Changing a minibinder against a bacterial PEP-utilising enzyme mobile domain-containing protein

Target sequence: MMTRELSKSPSERLRVPGCVVRFTTESGMMKIGHGEITSGKGCTGVLRVVQSIQDVLELMQGDLSETIVLTTSASATTLTPIFPKIKGIICTAGGPTSHLAIVAREFGLPCVMGSEIHYDGQLDGQRVSFNDEGEIFLASHE

Starting binder sequence: SFEDDVAFLAYTYRFTSLLENGDEEGARRTFREYLRYLRRNVKDPAYRRSSRELFERIRRILVRVHREEQARQ

The predicted pose of the binder on its target:
């Protein structure tokens, strides 16, 4: 007999966050994902989730100099107006030949494509970084 | 101002979309229209200068990308 409690698979209970602790020991950083670096080098900043033009407009009301945009679209079209102002991009789709990657490269903008994010909490507004290997970290405030 | 930021976003988005659809003339007109917007509506000279420079940077890069994409097709 299947119940709601049994829908939580045993593998989820066996995947303890403690396996990630080894990646968080330096500067309080916890690895939350990885992708492919397609332009620039690693960077650190404040993550902001962008899903629409309305999100871009909201971002423009503040200081973007520390902003790393997280997006699910591999197209640069919506984000291009803020490319000169932001610090980097993390995208959960596409790869090095995607429109977003090509345009970001021309702007000299650090960019990670095809990212897999393994984090259950709120990412918007958090300090994050990614390195030259495409590993993505949630950084603690210091 | 908020209204000027909205205009910058709207004009740059329209420029980008027209260029991606192959309408280079429409994109050029859009840039000229934005310069006219700045002259007529934006009093702060620093904002006018910085916004024009940002849009020009966006324009140069996007035109280069567009033409390189066409050369591959």

Every structure and every effect on binding described here comes from computation, not from experiment.

1. Problem: Would the starting binder, our first parent, bind better or worse after E20M and I58K? Solution: Far worse, by prediction. In the parent, binder E20 on helix 1 hydrogen-bonds to target T77, and binder I58 on helix 3 rests against target P81, P84 and F107. The variant cannot be placed reliably on the target. A charge in that nonpolar patch is a plausible cause, but the two changes are not separated. Neither is kept.

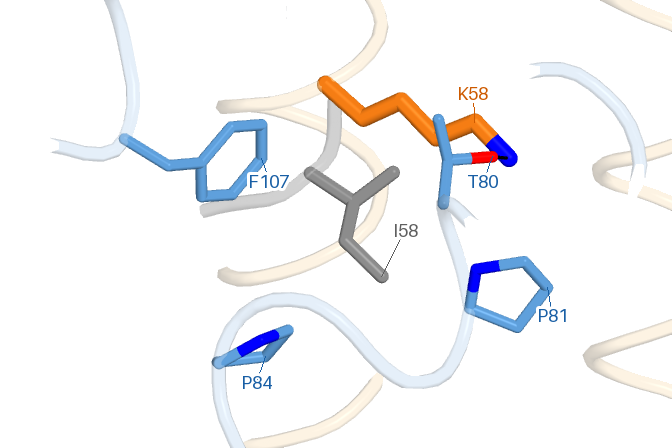
Binder change I58K beside target T80, P81, P84 and F107, with the old side chain gray, the new one orange and target residues blue. Only one of the repeated predictions is pictured each time, with dashes for its possible hydrogen bonds; only those that persist from model to model count as bonds in the text.

2. Problem: If we introduce E20K, should we expect the binder to improve? Solution: Yes, improvement is expected. Lysine trades the hydrogen bond with target T77 for one with S75 and lies against target H99, perhaps helped by its longer reach. Elsewhere, binder T16 gains a hydrogen bond to target T80 and binder V65 meets target V103, while binder I58 loses target P81. This design becomes the parent.

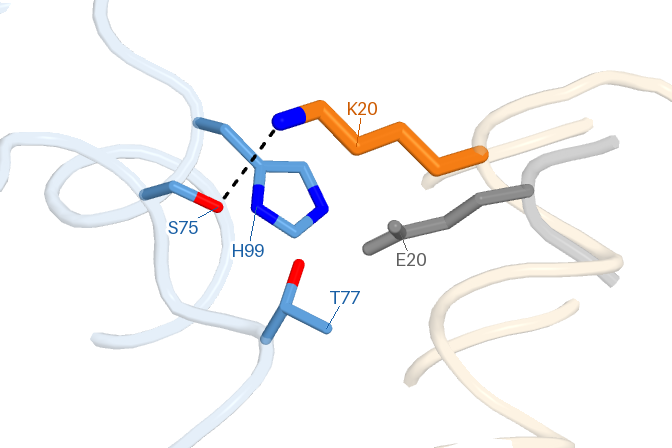
Binder change E20K with target S75, T77 and H99.

3. Problem: Do K20L and E69D together strengthen binding to the target? Solution: No, predicted binding gets much weaker. Leucine cannot hydrogen-bond to target S75 and only grazes H99. On helix 3, binder D69 gains a hydrogen bond to that histidine, but binder D5 loses target M60 and binder T16 loses its bond to target T80. Removing the lysine may be the main cost, though D69 could contribute. Both changes are dropped.

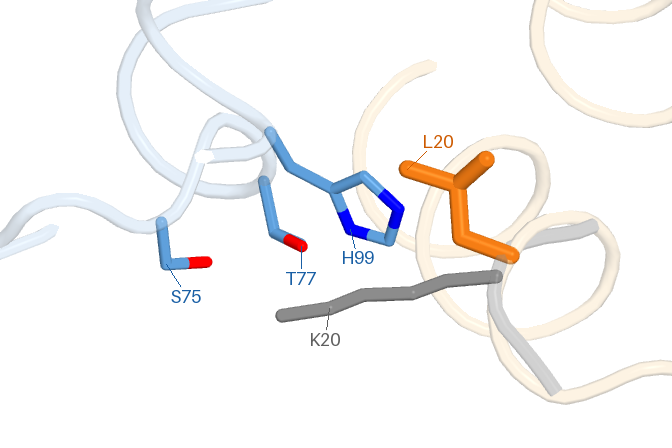
Binder change K20L with target S75, T77 and H99.

4. Problem: Is complex formation favoured or disfavoured by F2L? Solution: Neither; it is predicted to be about the same. Near the start of helix 1, binder F2 lies against target L57 and Q61, whereas leucine keeps only L57. The ring's contact with Q61 therefore seems dispensable. The parent retains F2.

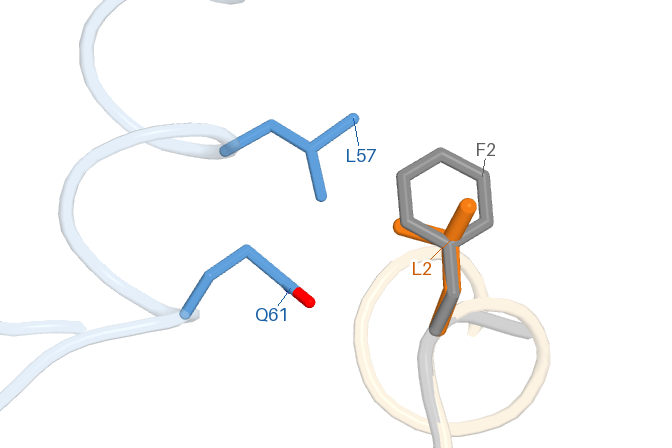
Binder change F2L with target L57 and Q61.

5. Problem: Indicate whether I61M raises, lowers or preserves binding. Solution: It preserves modelled binding. At this helix 3 position, methionine covers target E106 and F107 as isoleucine does, and binder R64 adds packing against E106. Exchanging these nonpolar side chains apparently matters little, and the parent stands.

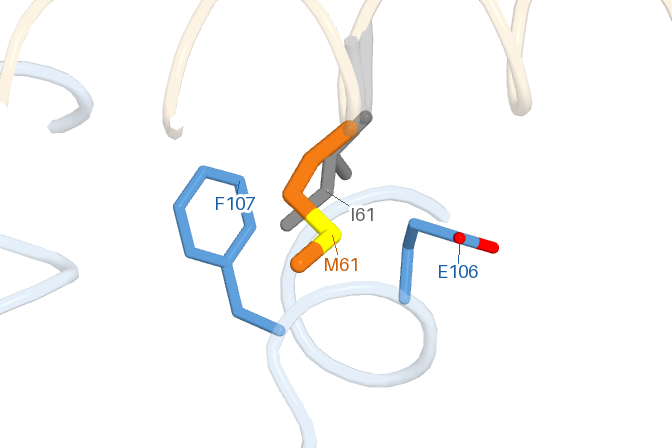
Binder change I61M with target E106 and F107.

6. Problem: Would the D5W variant bind more weakly than the parent, or more strongly? Solution: Much more weakly, the prediction says. On helix 1, binder D5 touches target M60 and hydrogen-bonds to Q61. Tryptophan keeps only M60, and the bond from binder T16 to target T80 also disappears. A bulky ring may disturb how the helix sits. D5 stays.

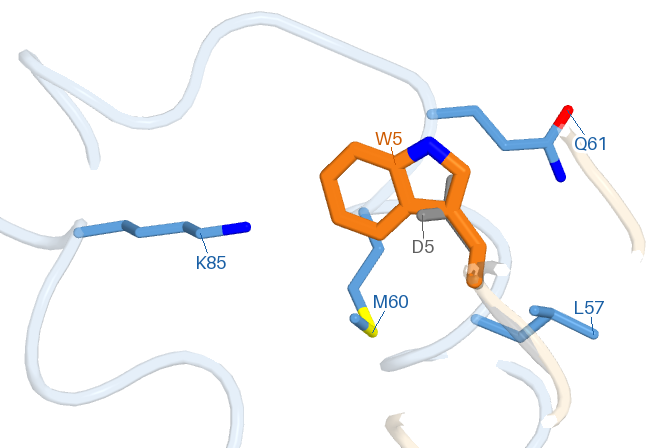
Binder change D5W with target L57, M60, Q61 and K85.

7. Problem: If we introduce E69I, should we expect an improvement? Solution: No, expect no meaningful change. Either side chain merely brushes target I102, suggesting that this position lies at the rim of the interface. Binder L62 loses contact with target T80 at no evident cost. The change is not carried forward.

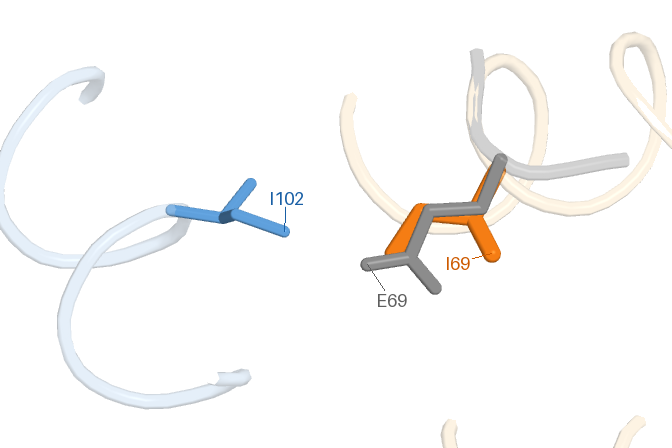
Binder change E69I with target I102.

8. Problem: Does F8V strengthen binding? Solution: No, computed binding gets weaker. The ring of binder F8, on helix 1, spans target M60 and P81. Valine hardly reaches M60 and loses P81, while binder T16 loses its hydrogen bond to target T80. This nonpolar surface seems to need a larger side chain, and the parent keeps F8.

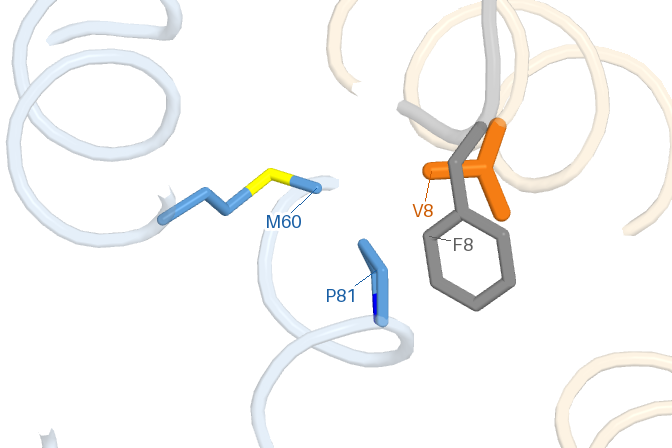
Binder change F8V with target M60 and P81.

9. Problem: Would the binder bind better or worse after D5E and I58H? Solution: Worse, according to the model. Binder E5 exchanges target M60 and Q61 for a salt bridge with K85. Binder H58 retains isoleucine's contacts with target T80, P84 and F107 and adds a hydrogen bond to the T80 backbone. However, binder F8 loses target M60, and binder K20 loses its bond to target S75. The new polar contacts apparently do not repay the losses, though neither change can be blamed alone. Both are discarded.

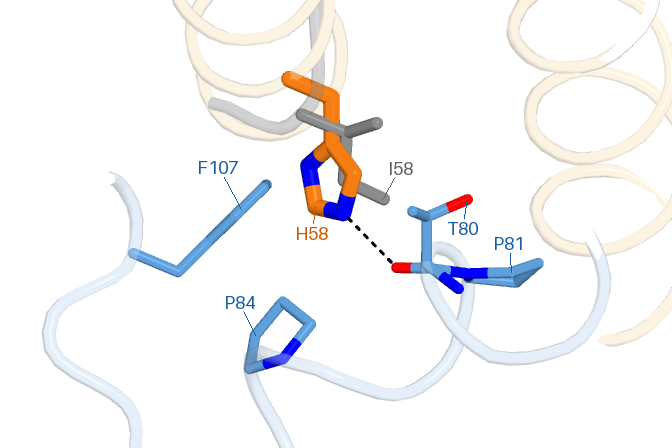
Binder change I58H with target T80, P81, P84 and F107.

10. Problem: Is complex formation favoured or disfavoured by V65M? Solution: Strongly disfavoured, by prediction. At this helix 3 position, valine and methionine both meet target I102, V103 and E106, so the local contacts do not explain the decline. Binder T16 and L62 lose their respective hydrogen bond and packing with target T80, which suggests that the longer side chain may nudge the binder out of place. V65 remains.

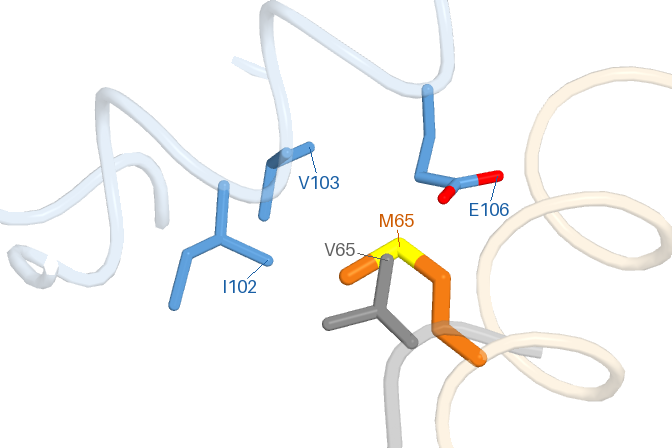
Binder change V65M with target I102, V103 and E106.

11. Problem: Indicate whether I61R raises, lowers or preserves binding. Solution: It raises predicted binding. Arginine keeps isoleucine's contacts with target E106 and F107, and binder R64 gains packing against E106. That gain also accompanies I61M, so it is unlikely to explain the improvement alone. More plausibly, arginine brings a positive charge near the acidic E106 while its long stem still covers F107. The new parent carries E20K and I61R.

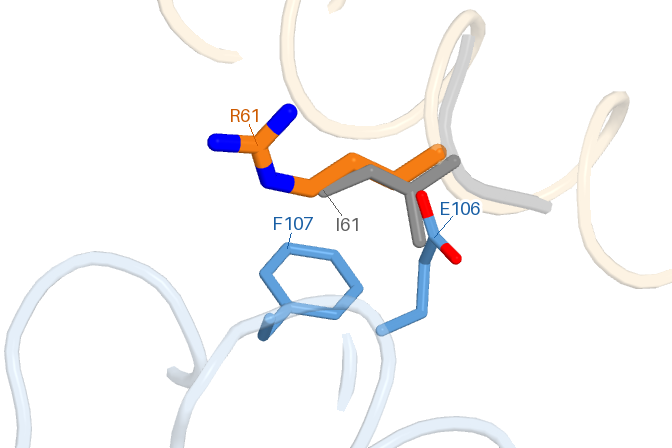
Binder change I61R with target E106 and F107.

12. Problem: Would the D5F variant bind more weakly than the parent, or more strongly? Solution: Far weaker binding is expected. Binder D5 sits against target M60, but the variant adopts a different pose, with F5 against target T80, F83, P84 and F107. The ring may be competing for the patch that binder I58 normally occupies. Like tryptophan, phenylalanine is not kept here.

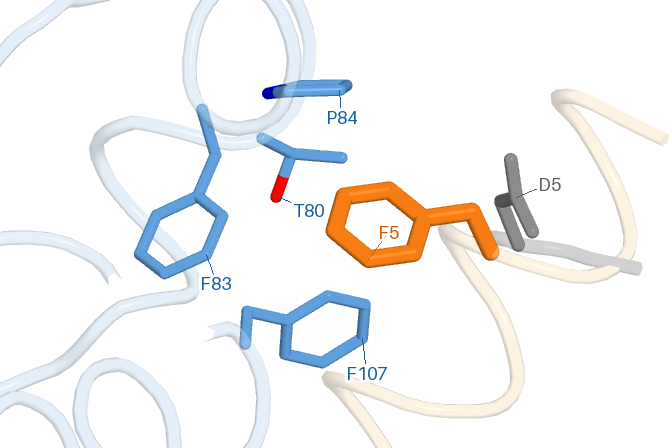
Binder change D5F with target T80, F83, P84 and F107, the old binder overlaid on the new pose.

13. Problem: Would the binder bind better or worse after I58L and R61H? Solution: Much worse, as modelled. In the parent, binder I58 contacts target T80, P84 and F107, and binder R61 contacts target E106 and F107. No dependable structure of the variant complex emerges for comparison. Leucine branches differently from isoleucine, and histidine is shorter than arginine and mostly uncharged, so either or both could be responsible. The parent is unchanged.

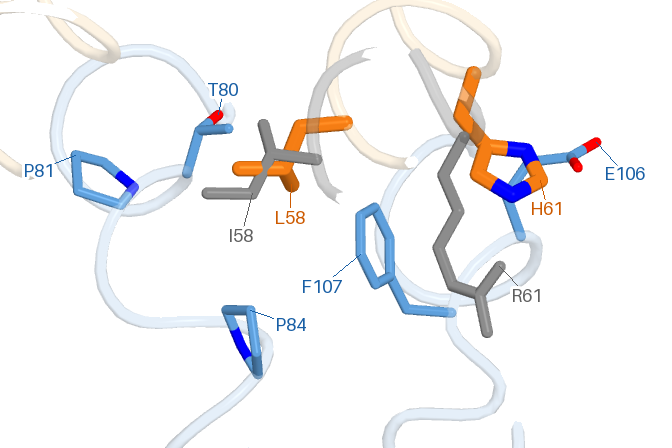
Binder changes I58L and R61H with target T80, P81, P84, E106 and F107.

14. Problem: If we introduce L62F, should we expect the binder to improve? Solution: No, expect a decline. On helix 3, binder L62 touches target V103, while phenylalanine also reaches A76, T80, F83 and F107. Binder F2 gains target L57 and Q61, but binder T16 loses target T77 and binder I58 loses target F107. The ring may win its contacts by crowding out better-fitting neighbours. L62 is retained.

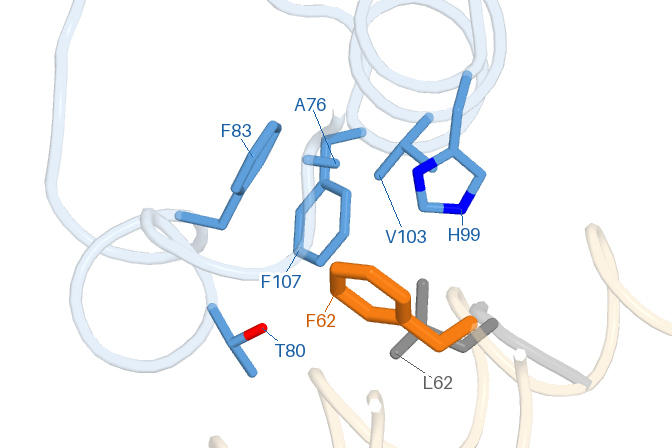
Binder change L62F with target A76, T80, F83, H99, V103 and F107.

15. Problem: Do F8Y and L9V together strengthen binding? Solution: Yes, they strengthen predicted binding. Tyrosine preserves the ring's contacts with target M60 and P81 and adds a hydrogen bond to the P81 backbone. Next to it on helix 1, valine keeps leucine's contacts with target I53, L57, M60 and P81 but gives up V56. The added hydroxyl is an appealing explanation, although the smaller residue at position 9 could also matter. Both changes enter the parent.

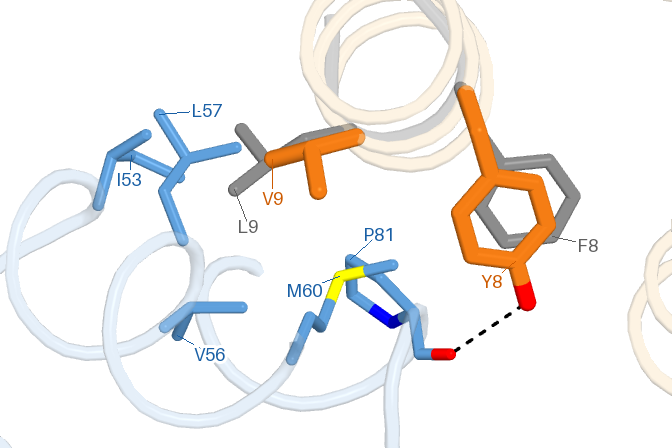
Binder changes L9V and F8Y with target I53, V56, L57, M60 and P81.

16. Problem: Is complex formation favoured or disfavoured by I58E? Solution: Heavily disfavoured, the model predicts. Binder I58 nestles against target P81, P84 and F107, whereas the glutamate variant has no trustworthy placement. Burying a carboxylate against prolines and an aromatic ring is probably costly, a reading consistent with the earlier design containing I58K. The parent keeps I58.

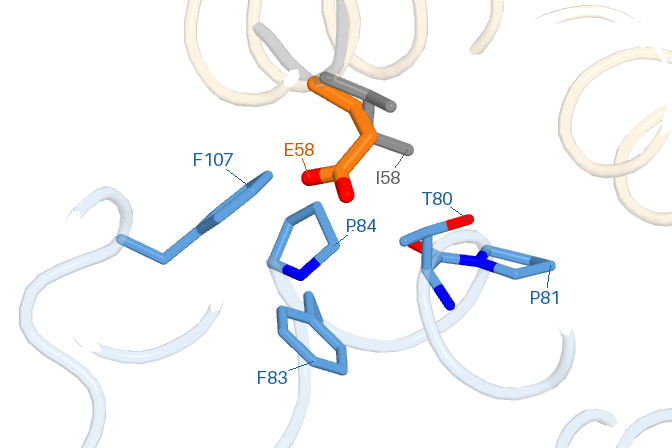
Binder change I58E with target T80, P81, F83, P84 and F107, the variant overlaid on the earlier design's pose.

The best design overall carries F8Y, L9V, E20K and I61R. It has a confidently modelled interface and is predicted to bind far better than the starting binder.

Final binder sequence: SFEDDVAYVAYTYRFTSLLKNGDEEGARRTFREYLRYLRRNVKDPAYRRSSRELFERIRRRLVRVHREEQARQ

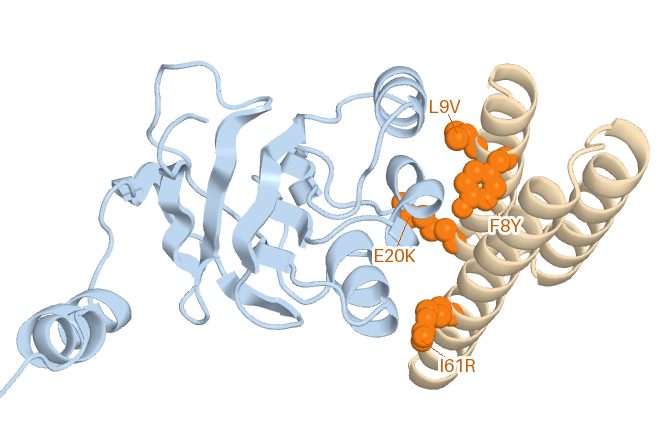
The whole final complex, with the target pale blue, the binder pale orange and side chains that differ from the start as orange spheres.

The predictions favour a binder whose helices 1 and 3 cover the target's nonpolar surface, with polar contacts around it. On helix 1, they favour an aromatic ring at position 8 against target M60 and P81, best seen as tyrosine paired with valine at 9. Lysine at 20 reaches target S75 and H99. The hydrogen bond from binder T16 to target T80 seems worth preserving, since several poorer designs lose it.

On helix 3, the predictions favour isoleucine at 58 against target P81, P84 and F107, leucine at 62, and a compact valine at 65 against target I102 and V103. Position 61 does best with a long, positive side chain: in the final model, binder R61 joins R64 in forming salt bridges with target E106 and also hydrogen-bonds to its backbone.

Binder positions 2 and 69 tolerate the single changes tried. The predictions argue against aromatic residues at 5, a small side chain at 8, charge at 58 and extra bulk at 62 or 65, even where a larger side chain touches more of the target.